The site on this WGR domain-containing protein from Alcaligenaceae poses a mixed chemical problem: its strands display arginines, while the adjoining loops offer exposed backbone, acidic groups and a few hydrophobic side chains. The binder is an antibody Fv, numbered sequentially along each chain. All structures and binding effects are computed, and none is measured.

Target: METRTVNGFRVRCAVAADGDRKYRVQVWTRKIGVNAPEKCWTMAGARTFNSQDEAERNCRQLFQGIRGVRYNGEPEYSHN

Starting design: VH: QVQLQESGPGLVKPSQTLSLTCSFSGFSLSTSLMDVGWIRQPSGKGLEWLAYIDYRDDPSYNPSLKSRLTISKDTSKNQVSLKITSVTAADTAVYFCAREYDDLFEYWGQGTLVTVSS VL: DIQMTQSTSSLSASVGDRVTITCRASQRINSLVAWYQQKPGKAVKLLIYSANKLQSGVPSRFSGSGSGTDYTLTISSLQQEDFATYFCQQFFGTPFTFGQGTKLEIK

This is the structural model for those sequences.
């Protein structure tokens, strides 16, 4: 997928298996410059997908909508 | 001892694709958790970040150039490549590759000059 | 995009002088700034990261300071080998951006 730095955090979006033939989008953030571990974020009410291709398209859209990252590493999304 | 060396065509005609390769010694792309980036400098001008590719093969591109850039990694050759499509005179620059860690460019190559001219 | 501005393009100094080079970011960057040294025909060298942390192998006469939007590189006693161009870089957000450079010349 893609990665970038937002507000001093490395940000990436990934697709993970969520049970049998189900897929879920995850956003991972890591604070720069302090050797901090990555944190995984899943949006409340986030859907699962039956197709990896559909999940990846959703992942790219979600990633492009990230406008900031809070102090705790939580991504901030555009008003969608 | 970490060393990076850029390799490029020297001269490229407008509208063609510029291909650059970064070769490494002193560390391995297959076993390192290190990223590799590309930076360029037009003559007498400042540095411009182009792209990096991380240890998971996830790229990041400068948005102003993203439609024309492709970064890729070949771990078997211990090399990273950058392609820039549809070049113009504005792409004339010295091109550097650098080992990147935590968004810092720790080790740089000496640079390779690429001139875009008819 | 975060703009990095080095207001001084060149600076003349003598060996032994204390030299300060400044860099201003267009927004607060939480000390996520690096300083680099560039000499013609040589690989660029990382000097300072995270505003004030000295890179391994860099002489202790180099130091960094600042916060918010204003950052400085200081050379406490200038040596002959320190005549070069110095760049700041922010790593708070992509695209990574550099200052235009400050060329340090012999007086």
């Amino acid at each position: 997928m893609e990665t970038r730095t937002v507000n001093g955090f490395r940000v990436r979006c990934a697709v993970a298996a969520d049970g049998d033939r189900k897929y879920r989008v995850q956003v991972w953030t890591r604070k720069i410059g302090v050797n901090a571990p990555e944190k995984c974020w899943t949006m409340a009410g986030a859907r699962t997908f039956n197709s990896q291709d559909e999940a990846e398209r959703n992942c790219r859209q979600l990633f492009q909508g990230i406008r900031g990252v809070r102090y705790n590493g939580e991504p901030e999304y555009s008003h969608n | 001892q970490v060393q990076l060396q850029e390799s490029g065509p020297g001269l490229v005609k407008p509208s063609q694709t510029l291909s650059l390769t970064c070769s490494f010694s002193g560390f391995s792309l297959s076993t390192s958790l290190m990223d590799v980036g590309w930076i360029r400098q037009p003559s007498g001008k400042g540095l411009e970040w182009l792209a990096y590719i991380d240890y998971r093969d996830d790229p990041s591109y400068n948005p102003s150039l993203k439609s024309r850039l492709t970064i890729s990694k070949d771990t078997s050759k211990n090399q990273v490549s950058l392609k820039i499509t549809s070049v113009t005179a504005a792409d004339t620059a010295v091109y550097f590759c650098a080992r990147e860690y935590d968004d810092l460019f720790e080790y740089w190559g000496q640079g390779t000059l690429v001139t875009v001219s008819s | 995009d975060i703009q990095m501005t080095q207001s001084t393009s060149s600076l003349s100094a003598s060996v032994g002088d204390r030299v300060t080079i400044t860099c201003r970011a267009s927004q607060r960057i939480n000390s996520l700034v690096a300083w680099y040294q560039q000499k013609p025909g040589k690989a660029v060298k990382l000097l300072i990261y995270s505003a004030n942390k000295l890179q391994s192998g860099v002489p202790s006469r180099f130091s960094g300071s600042g916060s918010g939007t204003d950052y400085t590189l200081t050379i406490s006693s200038l040596q002959q080998e320190d005549f070069a161009t110095y760049f700041c870089q922010q790593f708070f957000g992509t695209p990574f951006t550099f200052g235009q450079g400050t060329k340090l010349e012999i007086k």

Each variant is compared with the baseline, the best design up to that point.

## Variant 1

Two heavy-chain changes are paired: Y to E at position 52 and D to Y at position 103. Y52 contacts target T3 and R10; D103 salt-bridges R10 and touches T5 and I32. Computed binding goes down sharply. No reliable pose emerges, possibly because R10 loses two partners together.

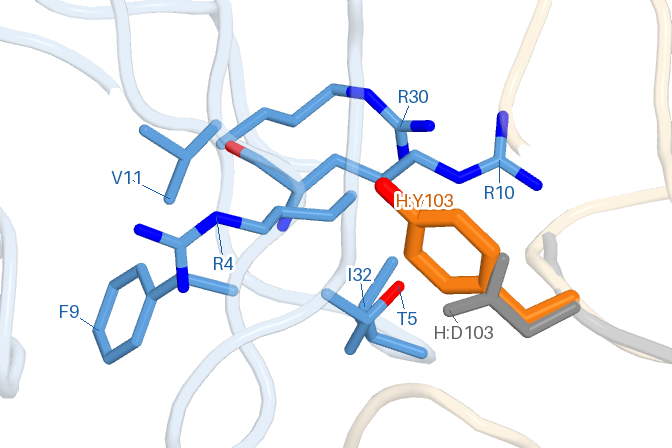
Heavy-chain D to Y at position 103, overlaid on the earlier pose, with the old side chain gray, the new orange, and target residues including T5, R10 and I32 blue. Each close-up shows one of several predicted models, with close polar atoms joined by dashes; only those that persist from model to model count as bonds in the text.

## Variant 2

The heavy-chain change S to R at position 32 replaces a serine with no stable target contact. Predicted affinity is much lower. The complex is not modelled with confidence, and the contacts do not explain why.

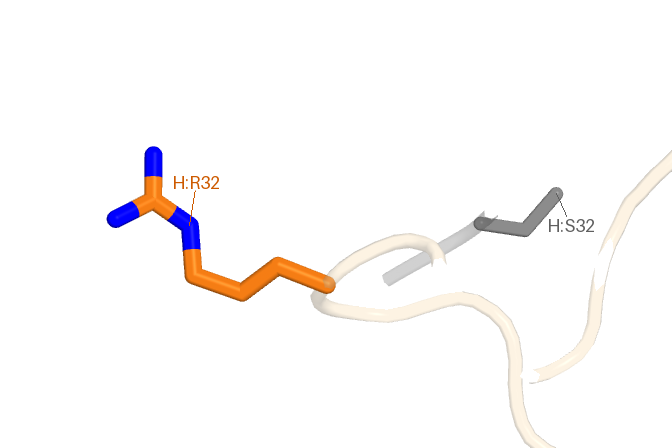
Heavy-chain S to R at position 32, overlaid on the earlier pose, with no target residue close enough to draw.

## Variant 3

Heavy-chain R to E at position 56 accompanies D to E at position 58. R56 lies against target R12, while D58 touches M1 and T3 and hydrogen-bonds the M1 backbone. The calculation strongly disfavors the pair. Without a dependable pose, the cause remains unresolved.

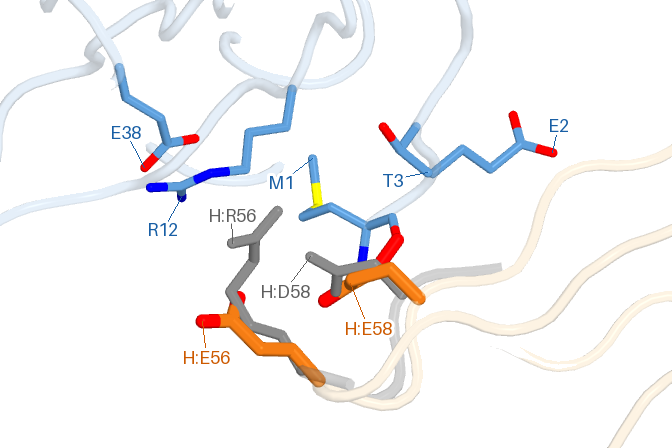
Heavy-chain R to E at position 56 and D to E at position 58, with target M1, T3 and R12.

## Variant 4

This variant combines heavy-chain D to Y at position 102 with light-chain F to M at position 91. Both original residues touch target I32, and D102 also engages R30 and the G33 backbone. Predicted affinity decreases greatly. The binder's placement becomes uncertain; losing the R30 salt bridge may contribute.

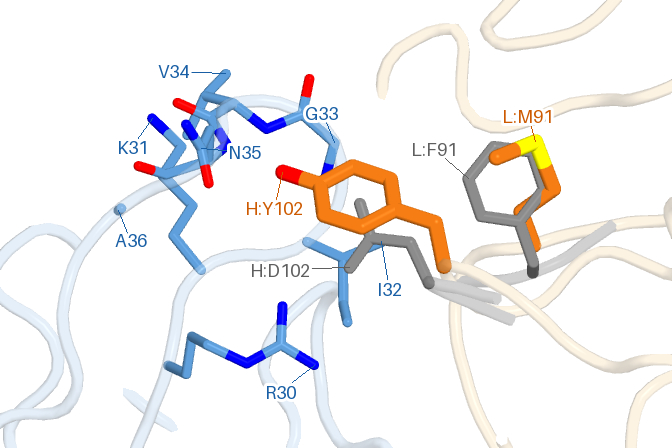
Heavy-chain D to Y at position 102 and light-chain F to M at position 91, overlaid on the earlier pose near target R30, I32 and G33.

## Variant 5

Heavy-chain E to N at position 100 replaces a salt-bridge partner of target R10. Computed binding goes up, and the change enters the baseline. N100 hydrogen-bonds R10 instead. Because heavy-chain D35 and D103 already pair with that arginine, a neutral amide may relieve crowding of negative charge.

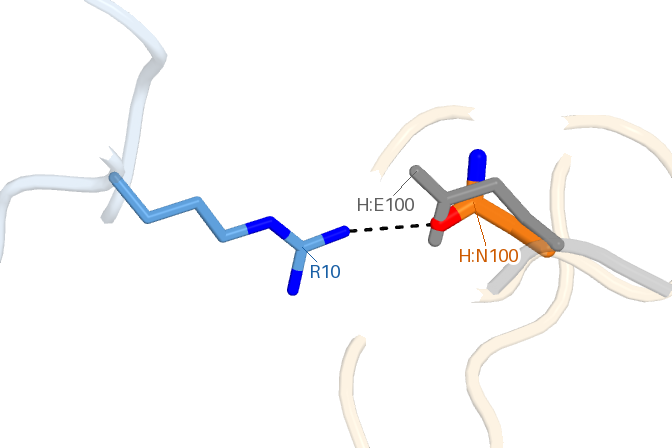
Heavy-chain E to N at position 100, beside target R10.

## Variant 6

The change is heavy-chain R to D at position 56. In this baseline, R56 rests against the like-charged target R12 and salt-bridges E38. Predicted affinity decreases. D56 makes no lasting contact, although heavy-chain Y101 gains a hydrogen bond to target N35. Aspartate is probably too short to reach R12 and may repel E38.

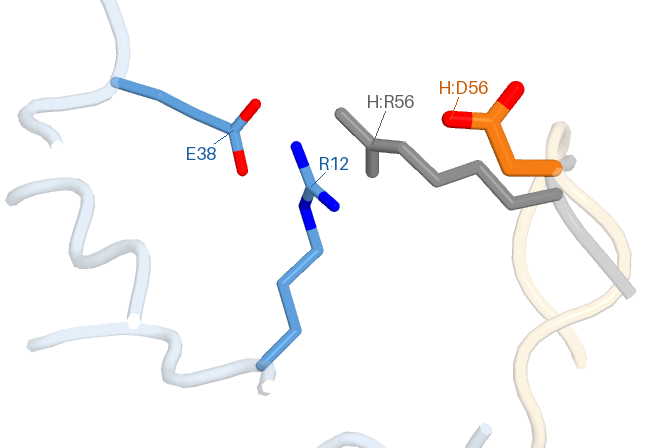
Heavy-chain R to D at position 56, with target R12 and E38.

## Variant 7

Heavy-chain N to D at position 100 puts an acid in place of the amide that hydrogen-bonds target R10. The change is predicted to be deleterious. D100 forms a salt bridge with R10, and light-chain F96 now touches target T5. Since N and D are nearly the same size, excess charge is the likely cost.

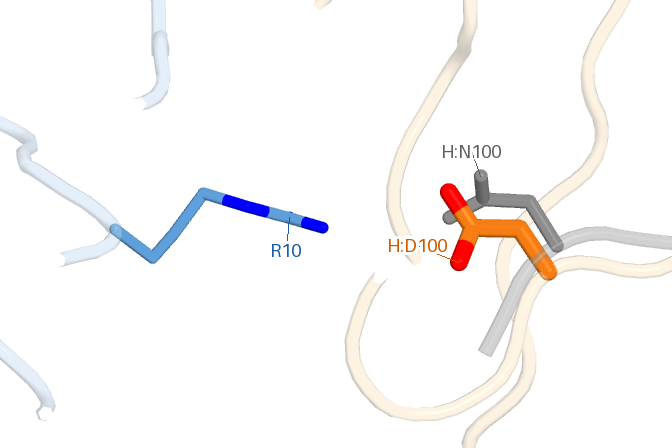
Heavy-chain N to D at position 100, beside target R10.

## Variant 8

Heavy-chain R to E at position 56 is paired with P to K at position 59. R56 contacts target R12 and E38, and P59 shares a backbone hydrogen bond with T3. Computed binding goes down. E56 only grazes R12; K59 adds a backbone bond to target M1, while heavy-chain D58 loses its own. Removing R56 is the likelier cause, given variant 6.

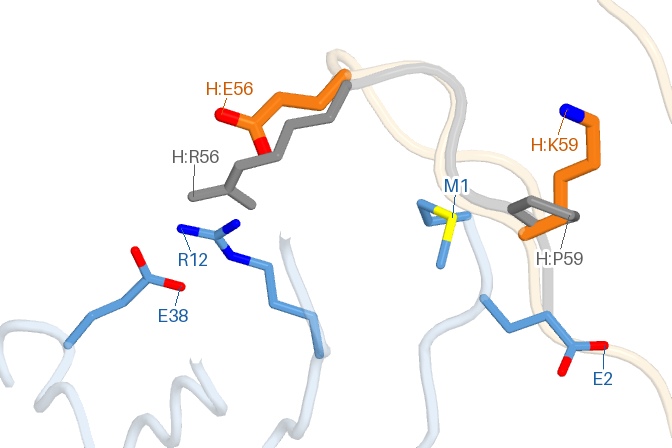
Heavy-chain R to E at position 56 and P to K at position 59, with target M1, R12 and E38.

## Variant 9

Heavy-chain S to R at position 32 is paired with P to K at position 59. S32 has no persistent contact, and P59 bonds to the target T3 backbone. Predicted affinity increases, and both changes are kept.

R32 hydrogen-bonds target N35 and the A36 backbone, despite nearby R30, and the K59 backbone pairs with M1 and T3. Heavy-chain D54 and D103 gain salt bridges to target R10 and R30, respectively. Neither change can be credited alone; the contrast with variant 2 suggests that R32 depends on N100, K59 or both.

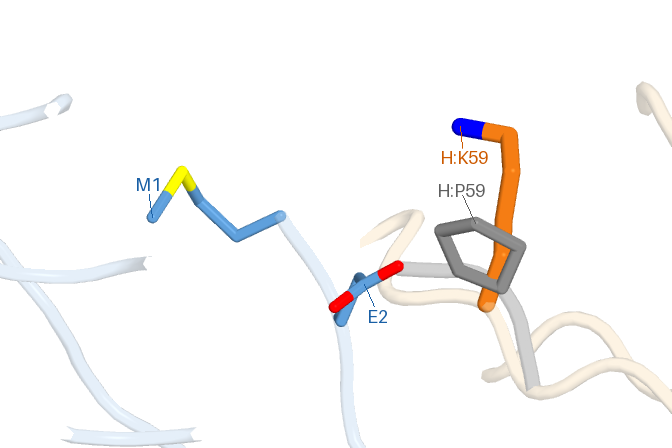
Heavy-chain P to K at position 59, with target M1 and E2.

## Variant 10

Heavy-chain D to E at position 58 lengthens a side chain resting on target M1 and T3. Predicted affinity is lower. E58 keeps those contacts and adds a salt bridge to target R12, so the contacts leave this result unexplained.

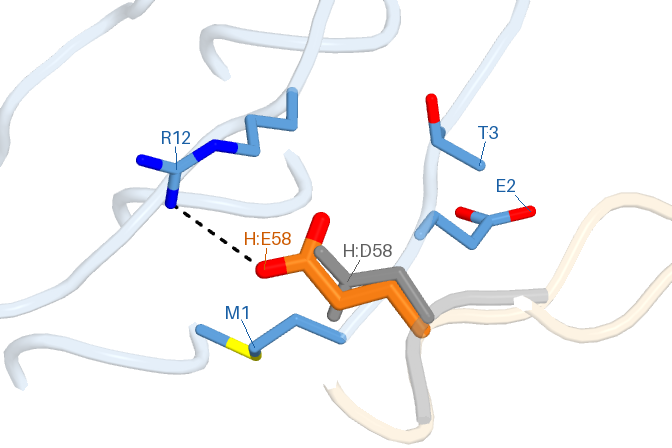
Heavy-chain D to E at position 58, with target M1, T3 and R12.

## Variant 11

The heavy-chain changes are Y to T at position 52 and D to W at position 102. Y52 contacts target T3 and R10; D102 salt-bridges R30 and hydrogen-bonds the backbone from G33 to N35. The pair is strongly disfavored by the calculation. No credible pose results, perhaps because threonine lacks tyrosine's reach and tryptophan cannot replace a carboxylate.

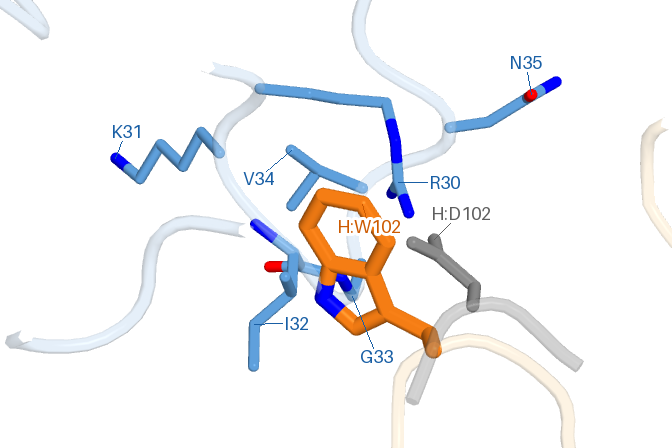
Heavy-chain D to W at position 102, overlaid on the earlier pose beside target R30 through N35.

## Variant 12

Heavy-chain D to G at position 102 removes the side chain that meets target R30 and the following loop. Computed binding goes down steeply. The model offers no trustworthy pose. With no bulk added, the missing carboxylate is the probable cause, though glycine's flexibility may also matter.

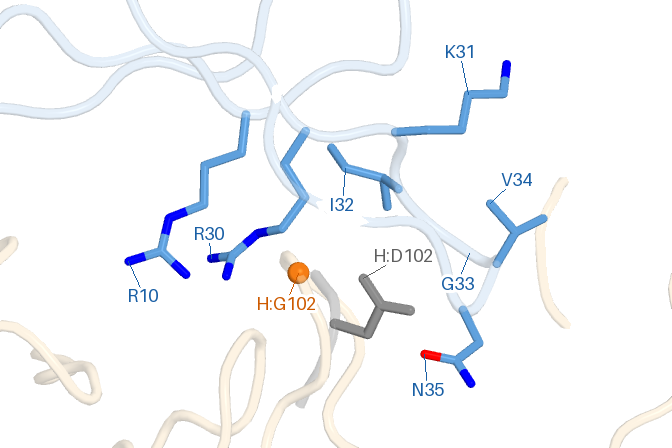
Heavy-chain D to G at position 102, with target R10 and R30 through N35.

## Variant 13

Heavy-chain S to N at position 60 accompanies D to L at position 103. S60 hydrogen-bonds the target T3 backbone; D103 bridges R10 and R30 and contacts T5 and I32. The combination is predicted to be highly deleterious. Neither new residue holds a contact, heavy-chain Y52 loses its bond to R10, and light-chain L32 leaves I32. Leucine's inability to pair with arginines may contribute.

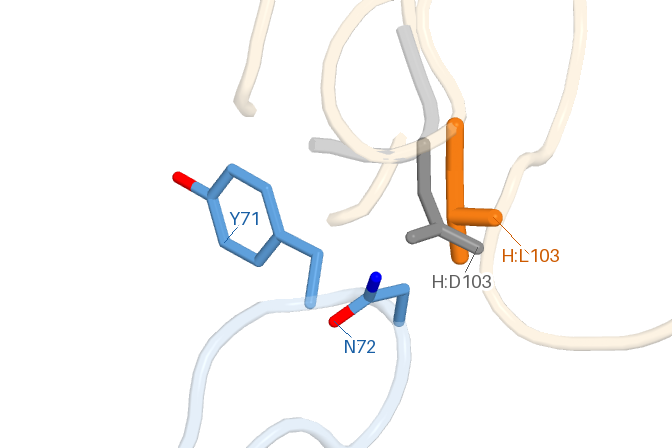
Heavy-chain D to L at position 103, with the earlier binder overlaid on the new pose near target Y71 and N72.

## Variant 14

Heavy-chain E to D at position 106 is combined with light-chain G to N at position 93. E106 has no stable target contact, and G93 only brushes target T5. The calculation favors this variant, which becomes the baseline. N93 hydrogen-bonds the target N7 backbone, light-chain T94 settles against T5, and D106 remains without a partner. The new bond plausibly helps, but neither change is isolated.

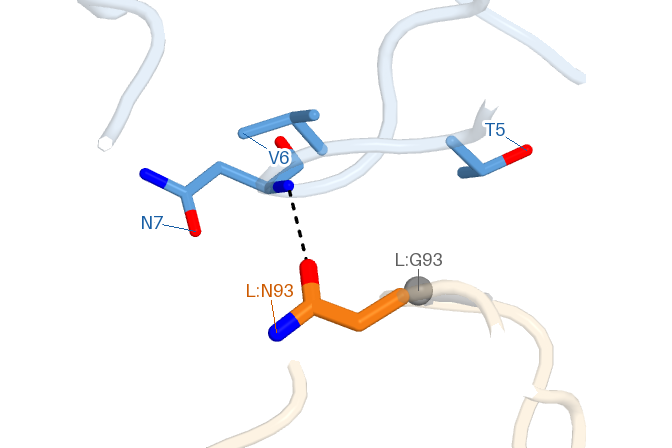
Light-chain G to N at position 93, with target T5, V6 and N7.

## Variant 15

Heavy-chain S to D at position 60 comes with D to W at position 103. S60 bonds to the target T3 backbone, and D103 contacts R10, R30 and I32. Predicted affinity is far lower. D60 touches T3 and R4 without that bond, W103 retains only I32, and heavy-chain L33 and D102 lose some loop contacts. Packing apparently cannot replace the lost polar interactions.

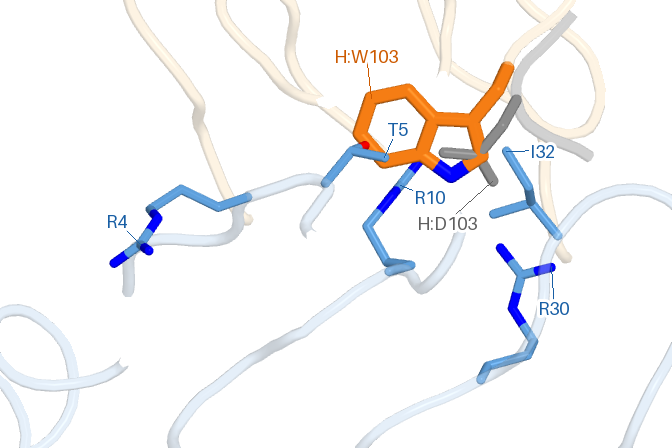
Heavy-chain D to W at position 103, with target R10, R30 and I32.

## Variant 16

The heavy-chain changes are L to S at position 33 and R to T at position 56. L33 lies against target R30 and N35, and R56 contacts R12 and E38. Computed binding goes down. Neither replacement maintains contact, probably for lack of reach. Heavy-chain D54 also loses its salt bridge to target R10, and D102 its bond to G33.

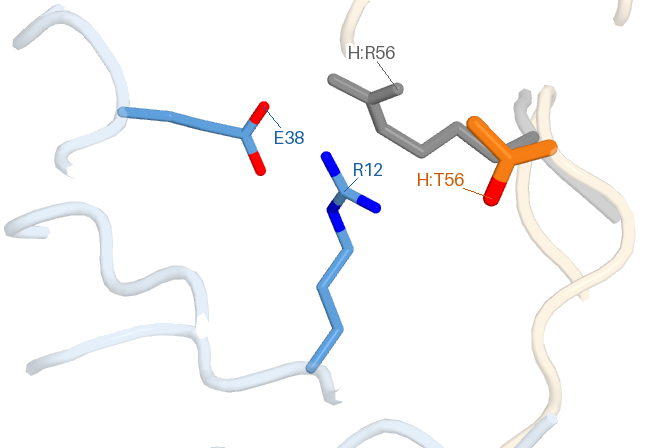
Heavy-chain R to T at position 56, with target R12 and E38.

## What the predictions favor

Variant 14 is the best overall, with predicted affinity far higher than the starting design's. It carries heavy-chain R32, K59, N100 and D106, and light-chain N93.

Final design: VH: QVQLQESGPGLVKPSQTLSLTCSFSGFSLSTRLMDVGWIRQPSGKGLEWLAYIDYRDDKSYNPSLKSRLTISKDTSKNQVSLKITSVTAADTAVYFCARNYDDLFDYWGQGTLVTVSS VL: DIQMTQSTSSLSASVGDRVTITCRASQRINSLVAWYQQKPGKAVKLLIYSANKLQSGVPSRFSGSGSGTDYTLTISSLQQEDFATYFCQQFFNTPFTFGQGTKLEIK

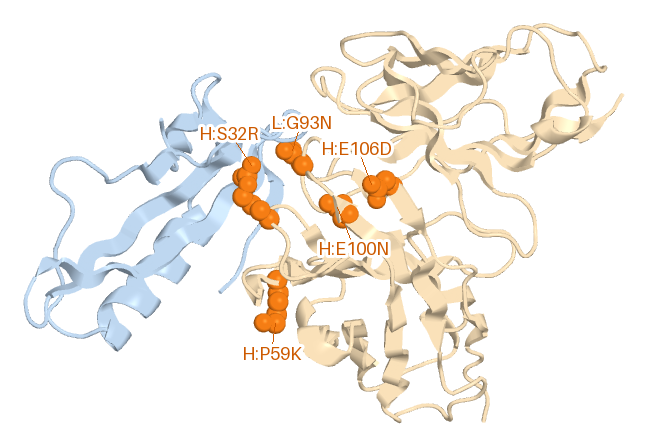
The final complex, with the target pale blue, the binder pale orange and side chains that differ from the start as orange spheres.

The predictions favor carefully placed acids around target R10 and R30. Heavy-chain D35, D54 and D103 pair with R10, alongside the ring and hydroxyl of Y52. D102 and D103 pair with R30, and D102 also holds the adjacent loop backbone. Heavy-chain position 100, by contrast, does better with neutral asparagine than with either acid.

Exposed target backbone from M1 to G8 is met by hydrogen bonds from heavy-chain K59 and S60 and light-chain F92, N93 and T94. Hydrophobic light-chain L32 and F91 cover target I32. Heavy-chain L33 and R56 supply reach toward target N35 and E38, respectively, while heavy-chain R32 is favored only in combination with other changes.

The calculations argue against replacing heavy-chain D102, shortening or acidifying R56, or lengthening D58. Replacing heavy-chain Y52, S60 or D103 is also disfavored, although that evidence comes only from paired changes. On this arginine-rich surface, an additional salt bridge does not by itself raise predicted affinity.